Side-chain choices for a minibinder against a polyketide cyclase family protein

The target is a polyketide cyclase/dehydrase/lipid transport protein from Actinomycetes: MAEFSVVQEVEAPAGAVWAALVDWPRHGDWAPLTVVRALPGPAEGVGAGFVARTGVGPLAFDDPMTVVAWQPPAGDAPGRCEVVKSGRIVHGRAWFAVTPLPGGRSRVVWFEDVTVSPRRITRYAGPALALAGRLGFAATLRAVARDVERDHAGGSPDGDGHRRAVIDGDTP

The starting binder has 72 residues: SRREEVERLFEEALAKLRRMLREGRDVGLVRFLIRGVEAFKPQFQAMADNLAEDQIREVERFLRRFIRGLDQ

Co-folded model of the target and the binder:
């Protein structure tokens, strides 16, 4: 059983940070030893599903998640997303919030409240799992911050470069 | 470097656990601990570039306590 939060400030607008965080498969670029796959269904919003597979070989486990709350940032209003985790190994809930800060900056809070199923053997593993989880999410958010800051450092608060490319390609 | 010391401590822990396995006591627990250390080491290696020095020190302190606990 683990309950923790991680806080990361990002030198980028909340919209850019939000766009990165909700790009579920891209989490595989940031989270240690993790691959994330989107499930069939909505790509965004309540009901969106994805599975993170963490670890190597026979020690890997699946962490399926479904979005149950979805509130993108708008103006000065914070963004918030909550998921339910329904795996056999890890289940519970998590949420993250992206709060705009002055100067085109943001603060991310990521919260986890999860239970790990093999409780009868967690006596020796509990402290290690808690440490690894907290540090793993801290490293993940720091990696997100580095990528978003790099992409955004060139000026524009445009967090949707893919959409721009599609629009340009449609212009006869 | 502190990262190198942590990696050495992972190997020290594994060596000690494998010796305990050869000695035949608490085989189920020892196998579980070996699997845990083998899982944690690559996780640390994958996250280390994104950890602060004091976070790497947290891992070092944890491994030193773990190794000392095996002597009991």
């Amino acid at each position: 059983m683990a309950e923790f939060s991680v806080v990361q400030e990002v030198e980028a607008p909340a919209g850019a940070v939000w766009a990165a965080l909700v790009d579920w498969p891209r989490h595989g670029d940031w989270a240690p030893l993790t691959v994330v796959r989107a499930l069939p269904g909505p790509a965004e919003g309540v009901g969106a599903g994805f599975v993170a597979r963490t670890g190597v070989g026979p020690l890997a486990f699946d962490d399926p998640m479904t979005v149950v709350a979805w509130q993108p940032p708008a103006g000065d209003a914070p963004g918030r997303c909550e998921v339910v985790k329904s795996g056999r190994i890890v289940h519970g809930r998590a949420w993250f919030a992206v709060t705009p800060l002055p100067g085109g900056r943001s603060r991310v809070v990521w919260f986890e409240d999860v239970t790990v199923s093999p409780r009868r053997i967690t006596r020796y593993a509990g402290p290690a799992l808690a440490l690894a989880g907290r540090l793993g999410f801290a490293a993940t958010l720091r990696a997100v911050a580095r990528d978003v800051e790099r992409d955004h450092a060139g000026g524009s608060p445009d967090g949707d470069g893919h959409r721009r490319a599609v629009i340009d390609g449609d212009t006869p | 470097s502190r990262r190198e010391e942590v990696e050495r401590l992972f190997e020290e822990a594994l060596a000690k656990l494998r010796r305990m396995l050869r000695e035949g006591r608490d085989v189920g627990l020892v196998r579980f601990l070996i699997r845990g250390v083998e899982a944690f080491k690559p996780q640390f290696q994958a996250m280390a570039d994104n950890l602060a020095e004091d976070q790497i020190r947290e891992v070092e302190r944890f491994l030193r306590r773990f190794i000392r606990g095996l002597d009991q």

The site is a largely nonpolar helical stretch of the target, including Y124, A128, L131, A132, L135 and A139, bordered by R134, R142, R146 and loop residues P32 and L33. The binder covers it with helices 2 and 3 and their connecting loop. All structures here are predicted, and each binding outcome is computed from them rather than measured.

Every edit is to the binder. Each variant is made from, and compared with, the best design so far, called the template.

Q: What does N50E/A52L do in the connecting loop?

A: Predicted affinity falls sharply. E50 replaces N50's hydrogen bond to target R146 with a salt bridge, and L52 rests against target R142, which alanine only grazes. These plausible contacts do not explain the loss.

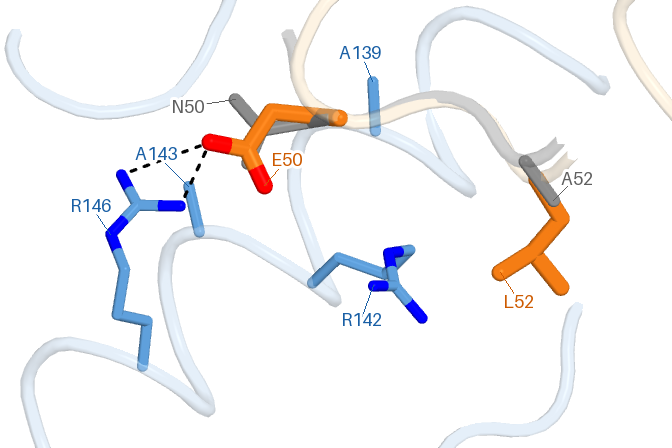
N50E/A52L beside target A139, R142, A143 and R146, with old side chains gray, new ones orange and target residues blue. Throughout, dashed lines are the polar contacts of just the one model drawn; only those that persist from model to model count as bonds in the text.

Q: How does F32Y, in helix 2, fare?

A: The calculation strongly disfavors it. F32 lies against target I121 and A125, whereas tyrosine keeps only I121, and binder F62 also loses target P127. The added hydroxyl may fit this nonpolar patch poorly.

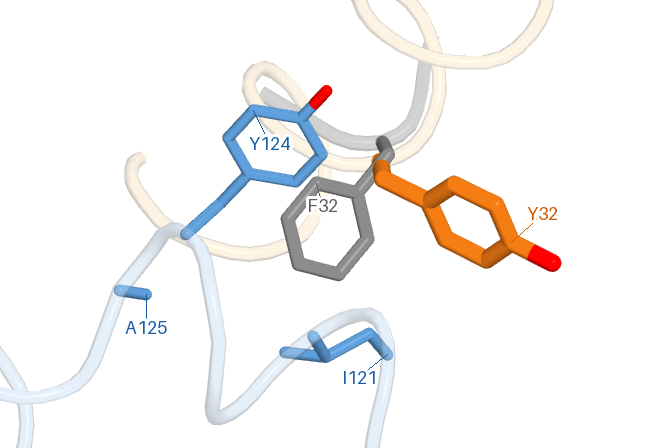
F32Y with target I121, Y124 and A125.

Q: What happens with the loop edit N50E alone?

A: It is predicted to diminish binding greatly. N50 touches target A139 and A143 and hydrogen-bonds with R142 and R146, but the variant cannot be placed reliably. Despite the nearby arginines, a short neutral amide seems to fit better than a longer acid.

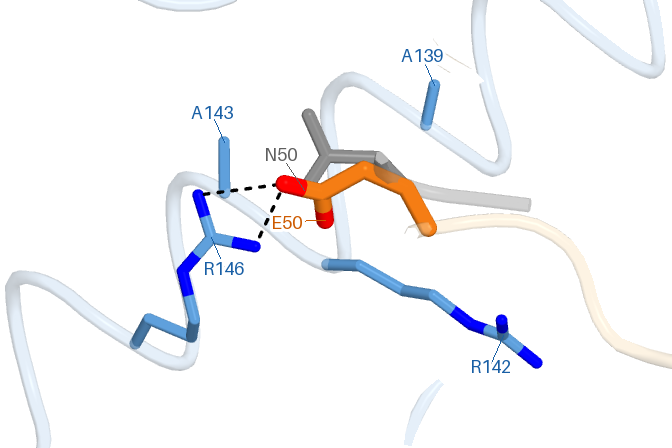
N50E with target A139, R142, A143 and R146.

Q: What follows from Q55L in helix 3?

A: It is computed to be very unfavorable. Q55 leans on target L135 and hydrogen-bonds to R142. Leucine cannot form that side-chain bond, which may be why no dependable binding arrangement emerges.

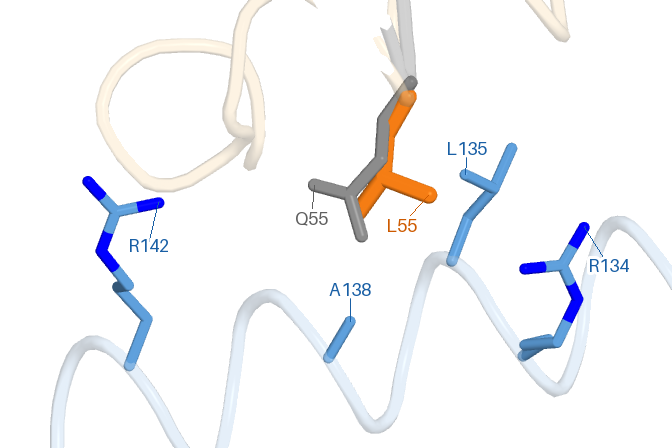
Q55L near target R134, L135, A138 and R142.

Q: How does helix 2 respond to F40Y/Q43S?

A: Predicted affinity falls steeply. In the template, F40 meets target A132 and Q43 meets target L33. With a hydroxyl added to one and the other shortened, the binder's placement becomes uncertain, and this variant cannot apportion the blame.

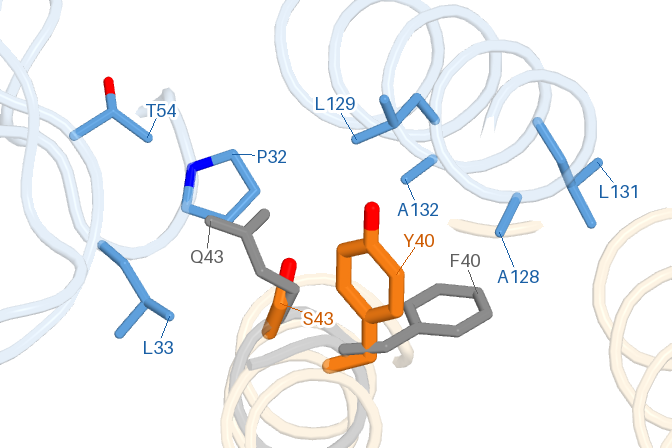
F40Y/Q43S among target residues including P32, L33, A128 and A132.

Q: What about F32A/Q55D, spanning helices 2 and 3?

A: The pair is predicted to be very harmful, and no reliable complex results. Alanine removes the ring that covers target I121 and A125, while aspartate may be too short to replace glutamine against target L135 and R142. Either edit could be responsible.

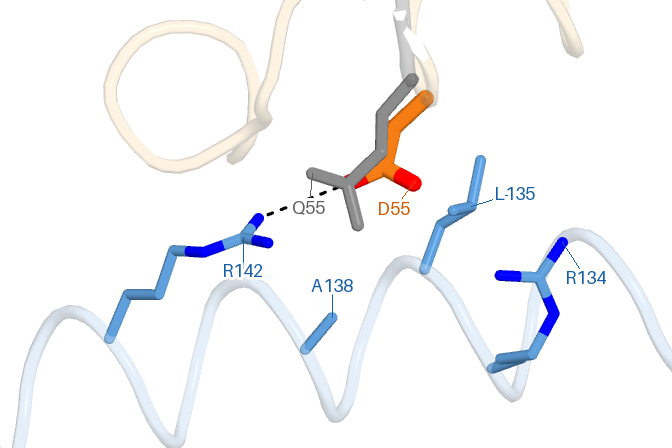
Q55D near target R134, L135, A138 and R142.

Q: What does a larger ring, F32W, do in helix 2?

A: It is heavily disfavored by the calculation, which finds no convincing placement. Tryptophan may be too bulky where phenylalanine meets target I121 and A125. Taken with F32Y, this suggests that being aromatic is not enough here.

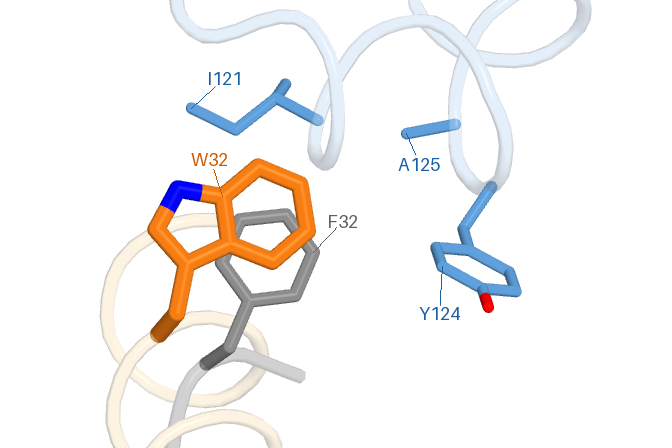
F32W with target I121, Y124 and A125.

Q: How does M47I, late in helix 2, compare?

A: Predicted affinity falls. Isoleucine retains target P32 and L135 but trades G136 for A139, while binder F40 gains target A128 and L129. The new contacts do not compensate, perhaps because a branched side chain settles here less easily than flexible methionine.

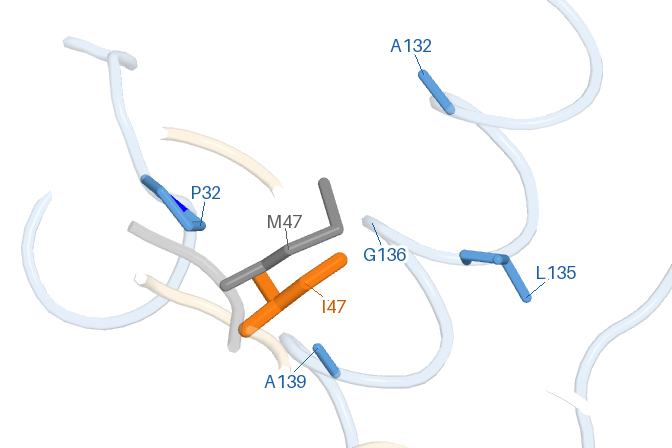
M47I with target P32, A132, L135, G136 and A139.

Q: What comes of L33E/F40H in helix 2?

A: This variant is computed to be highly unfavorable, with its position on the target unresolved. Binder L33 originally just brushes target Y124, and F40 sits against target A132. More polar side chains probably suit this greasy surface poorly, though their separate effects are unknown.

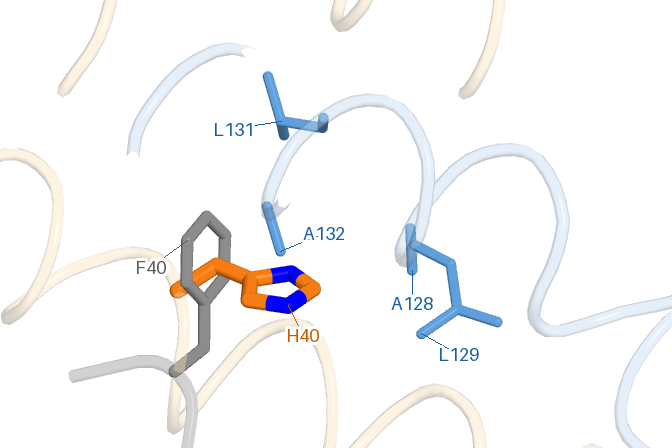
F40H with target A128, L129, L131 and A132.

Q: And Q43S by itself, in helix 2?

A: It is predicted to diminish binding. Glutamine rests on target L33, whereas serine hardly reaches that residue or P32. The position seems to need enough length to span the gap to the target loop.

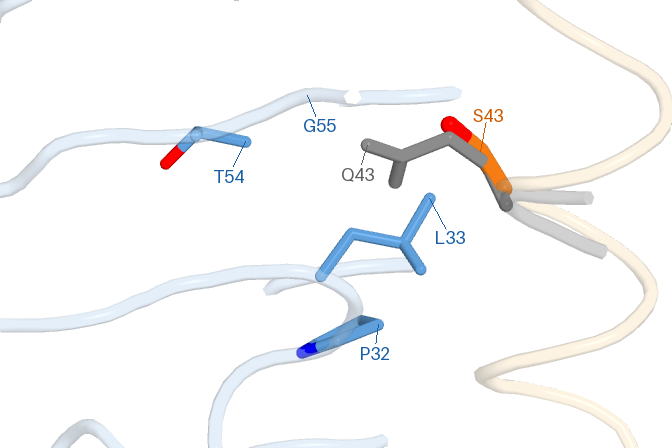
Q43S with target P32, L33, T54 and G55.

Q: What is the effect of P42A within helix 2?

A: The calculation favors it, and this variant replaces the starting design as the template. Both proline and alanine only skim target L33. Binder Q43 shifts from target L33 to P32, and binder M47 loses target G136. The contacts offer no clear reason for the gain, but removing proline may steady the helix by restoring a backbone hydrogen bond.

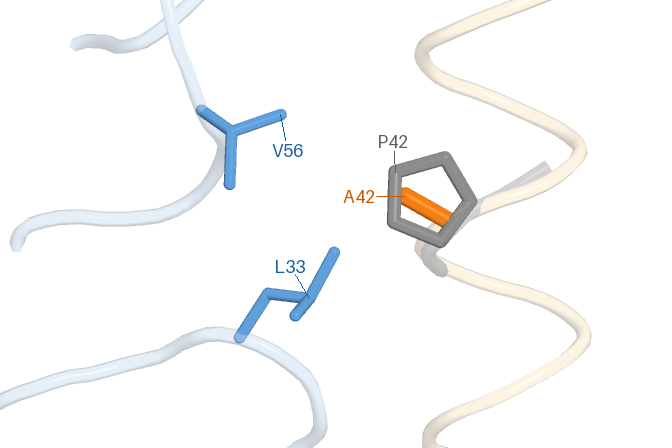
P42A near target L33 and V56.

Q: How does F40I/M47H fare in the same helix?

A: Predicted affinity falls a long way, and the modelled complex is unreliable. In the template, F40 covers target L131 and A132, and M47 bridges target P32 and L135. Losing the flat ring, adding a polar one, or both may spoil this hydrophobic fit.

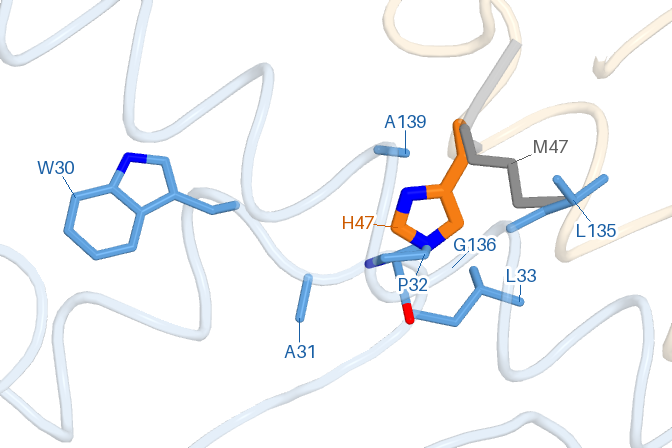
M47H, with the variant laid onto the earlier design's pose, near target residues including P32, L33, L135 and A139.

Q: What does the shorter amide of Q55N do in helix 3?

A: It is predicted to be very harmful. Asparagine still touches target L135 but loses the hydrogen bond to R142. Together with Q55L, this points to a need for both reach and a polar tip.

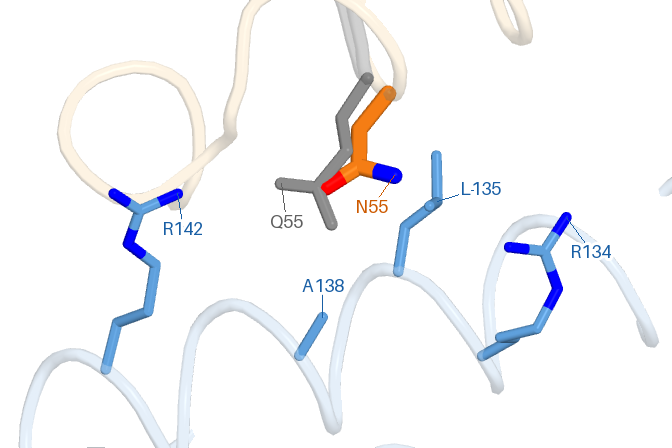
Q55N near target R134, L135, A138 and R142.

Q: What happens with M20A/I56K, in helices 1 and 3?

A: Predicted affinity rises, and both edits join P42A in the template. Neither position contacts the target consistently, before or after. An effect on the binder's own fold or surface is possible, but the contacts give no explanation and neither edit can be credited alone.

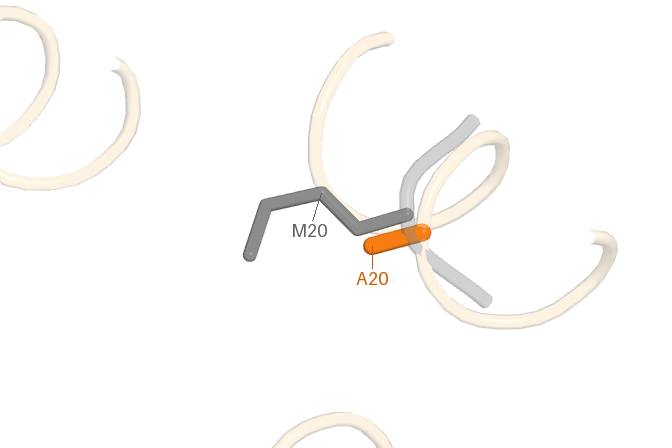
M20A, with no target residue close enough to be drawn.

Q: How does M47V compare in helix 2?

A: The calculation strongly disfavors it and cannot place the binder with confidence. Valine may be too short to link target P32 and L135 as methionine does. Like isoleucine, it also branches close to the backbone, which helices tend to tolerate less well.

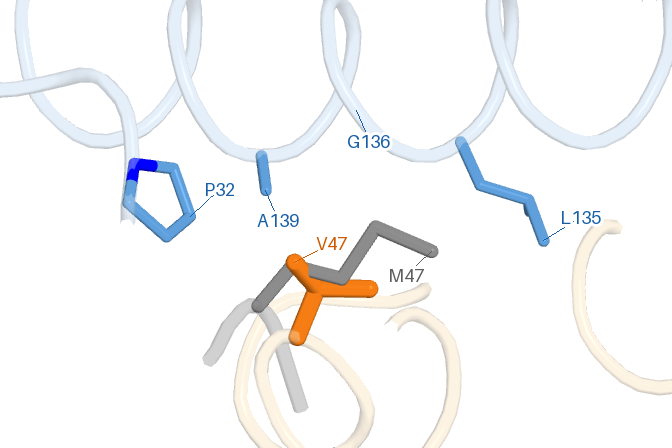
M47V with target P32, L135, G136 and A139.

Q: What does Q43Y do in helix 2?

A: It is predicted to boost binding and enters the template. Glutamine touches only target P32, while tyrosine also reaches L33, A132 and G136, although binder F40 loses target L131. The broad ring plausibly fills the space between the target's loop and helix, consistent with the poorer result for small serine.

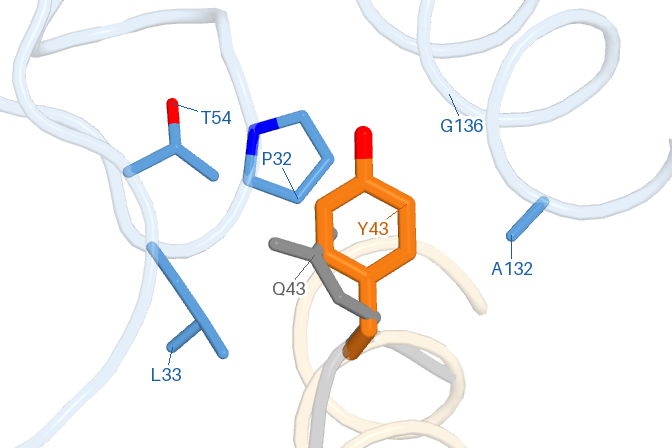
Q43Y with target P32, L33, T54, A132 and G136.

The best design overall carries M20A/P42A/Q43Y/I56K and is strongly favored over the start by the calculation: SRREEVERLFEEALAKLRRALREGRDVGLVRFLIRGVEAFKAYFQAMADNLAEDQKREVERFLRRFIRGLDQ

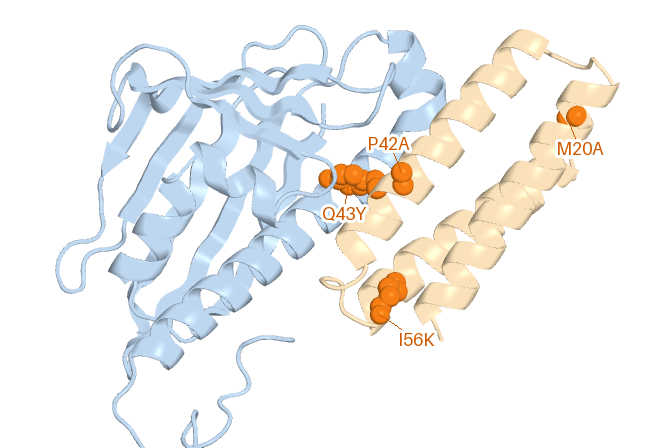
The whole final complex, with the target pale blue, the binder pale orange and side chains that differ from the start as orange spheres.

The predictions favor a binder that lays closely fitted hydrophobic side chains along the target's helical stretch. In the confidently modelled final complex, binder L29 and F32 meet target Y124, F40 covers target A128 and A132, L51 meets target L135, and F62 lies over target P127, A128 and L131. Toward the target's P32 and L33 loop, the preferred residues are a large aromatic at binder position 43 and flexible methionine at 47, with alanine rather than proline at 42.

At the arginine-rich edge, the predictions favor keeping binder N50, which hydrogen-bonds to target R146, and Q55, although its bond to target R142 is absent from the final model. Binder E58 forms a salt bridge with target R134, but no variant tests its value. The edits to avoid are tyrosine or tryptophan at 32, serine at 43, isoleucine or valine at 47, glutamate at 50, and leucine or asparagine at 55. Replacing F40 also looks risky, though that evidence comes only from paired edits.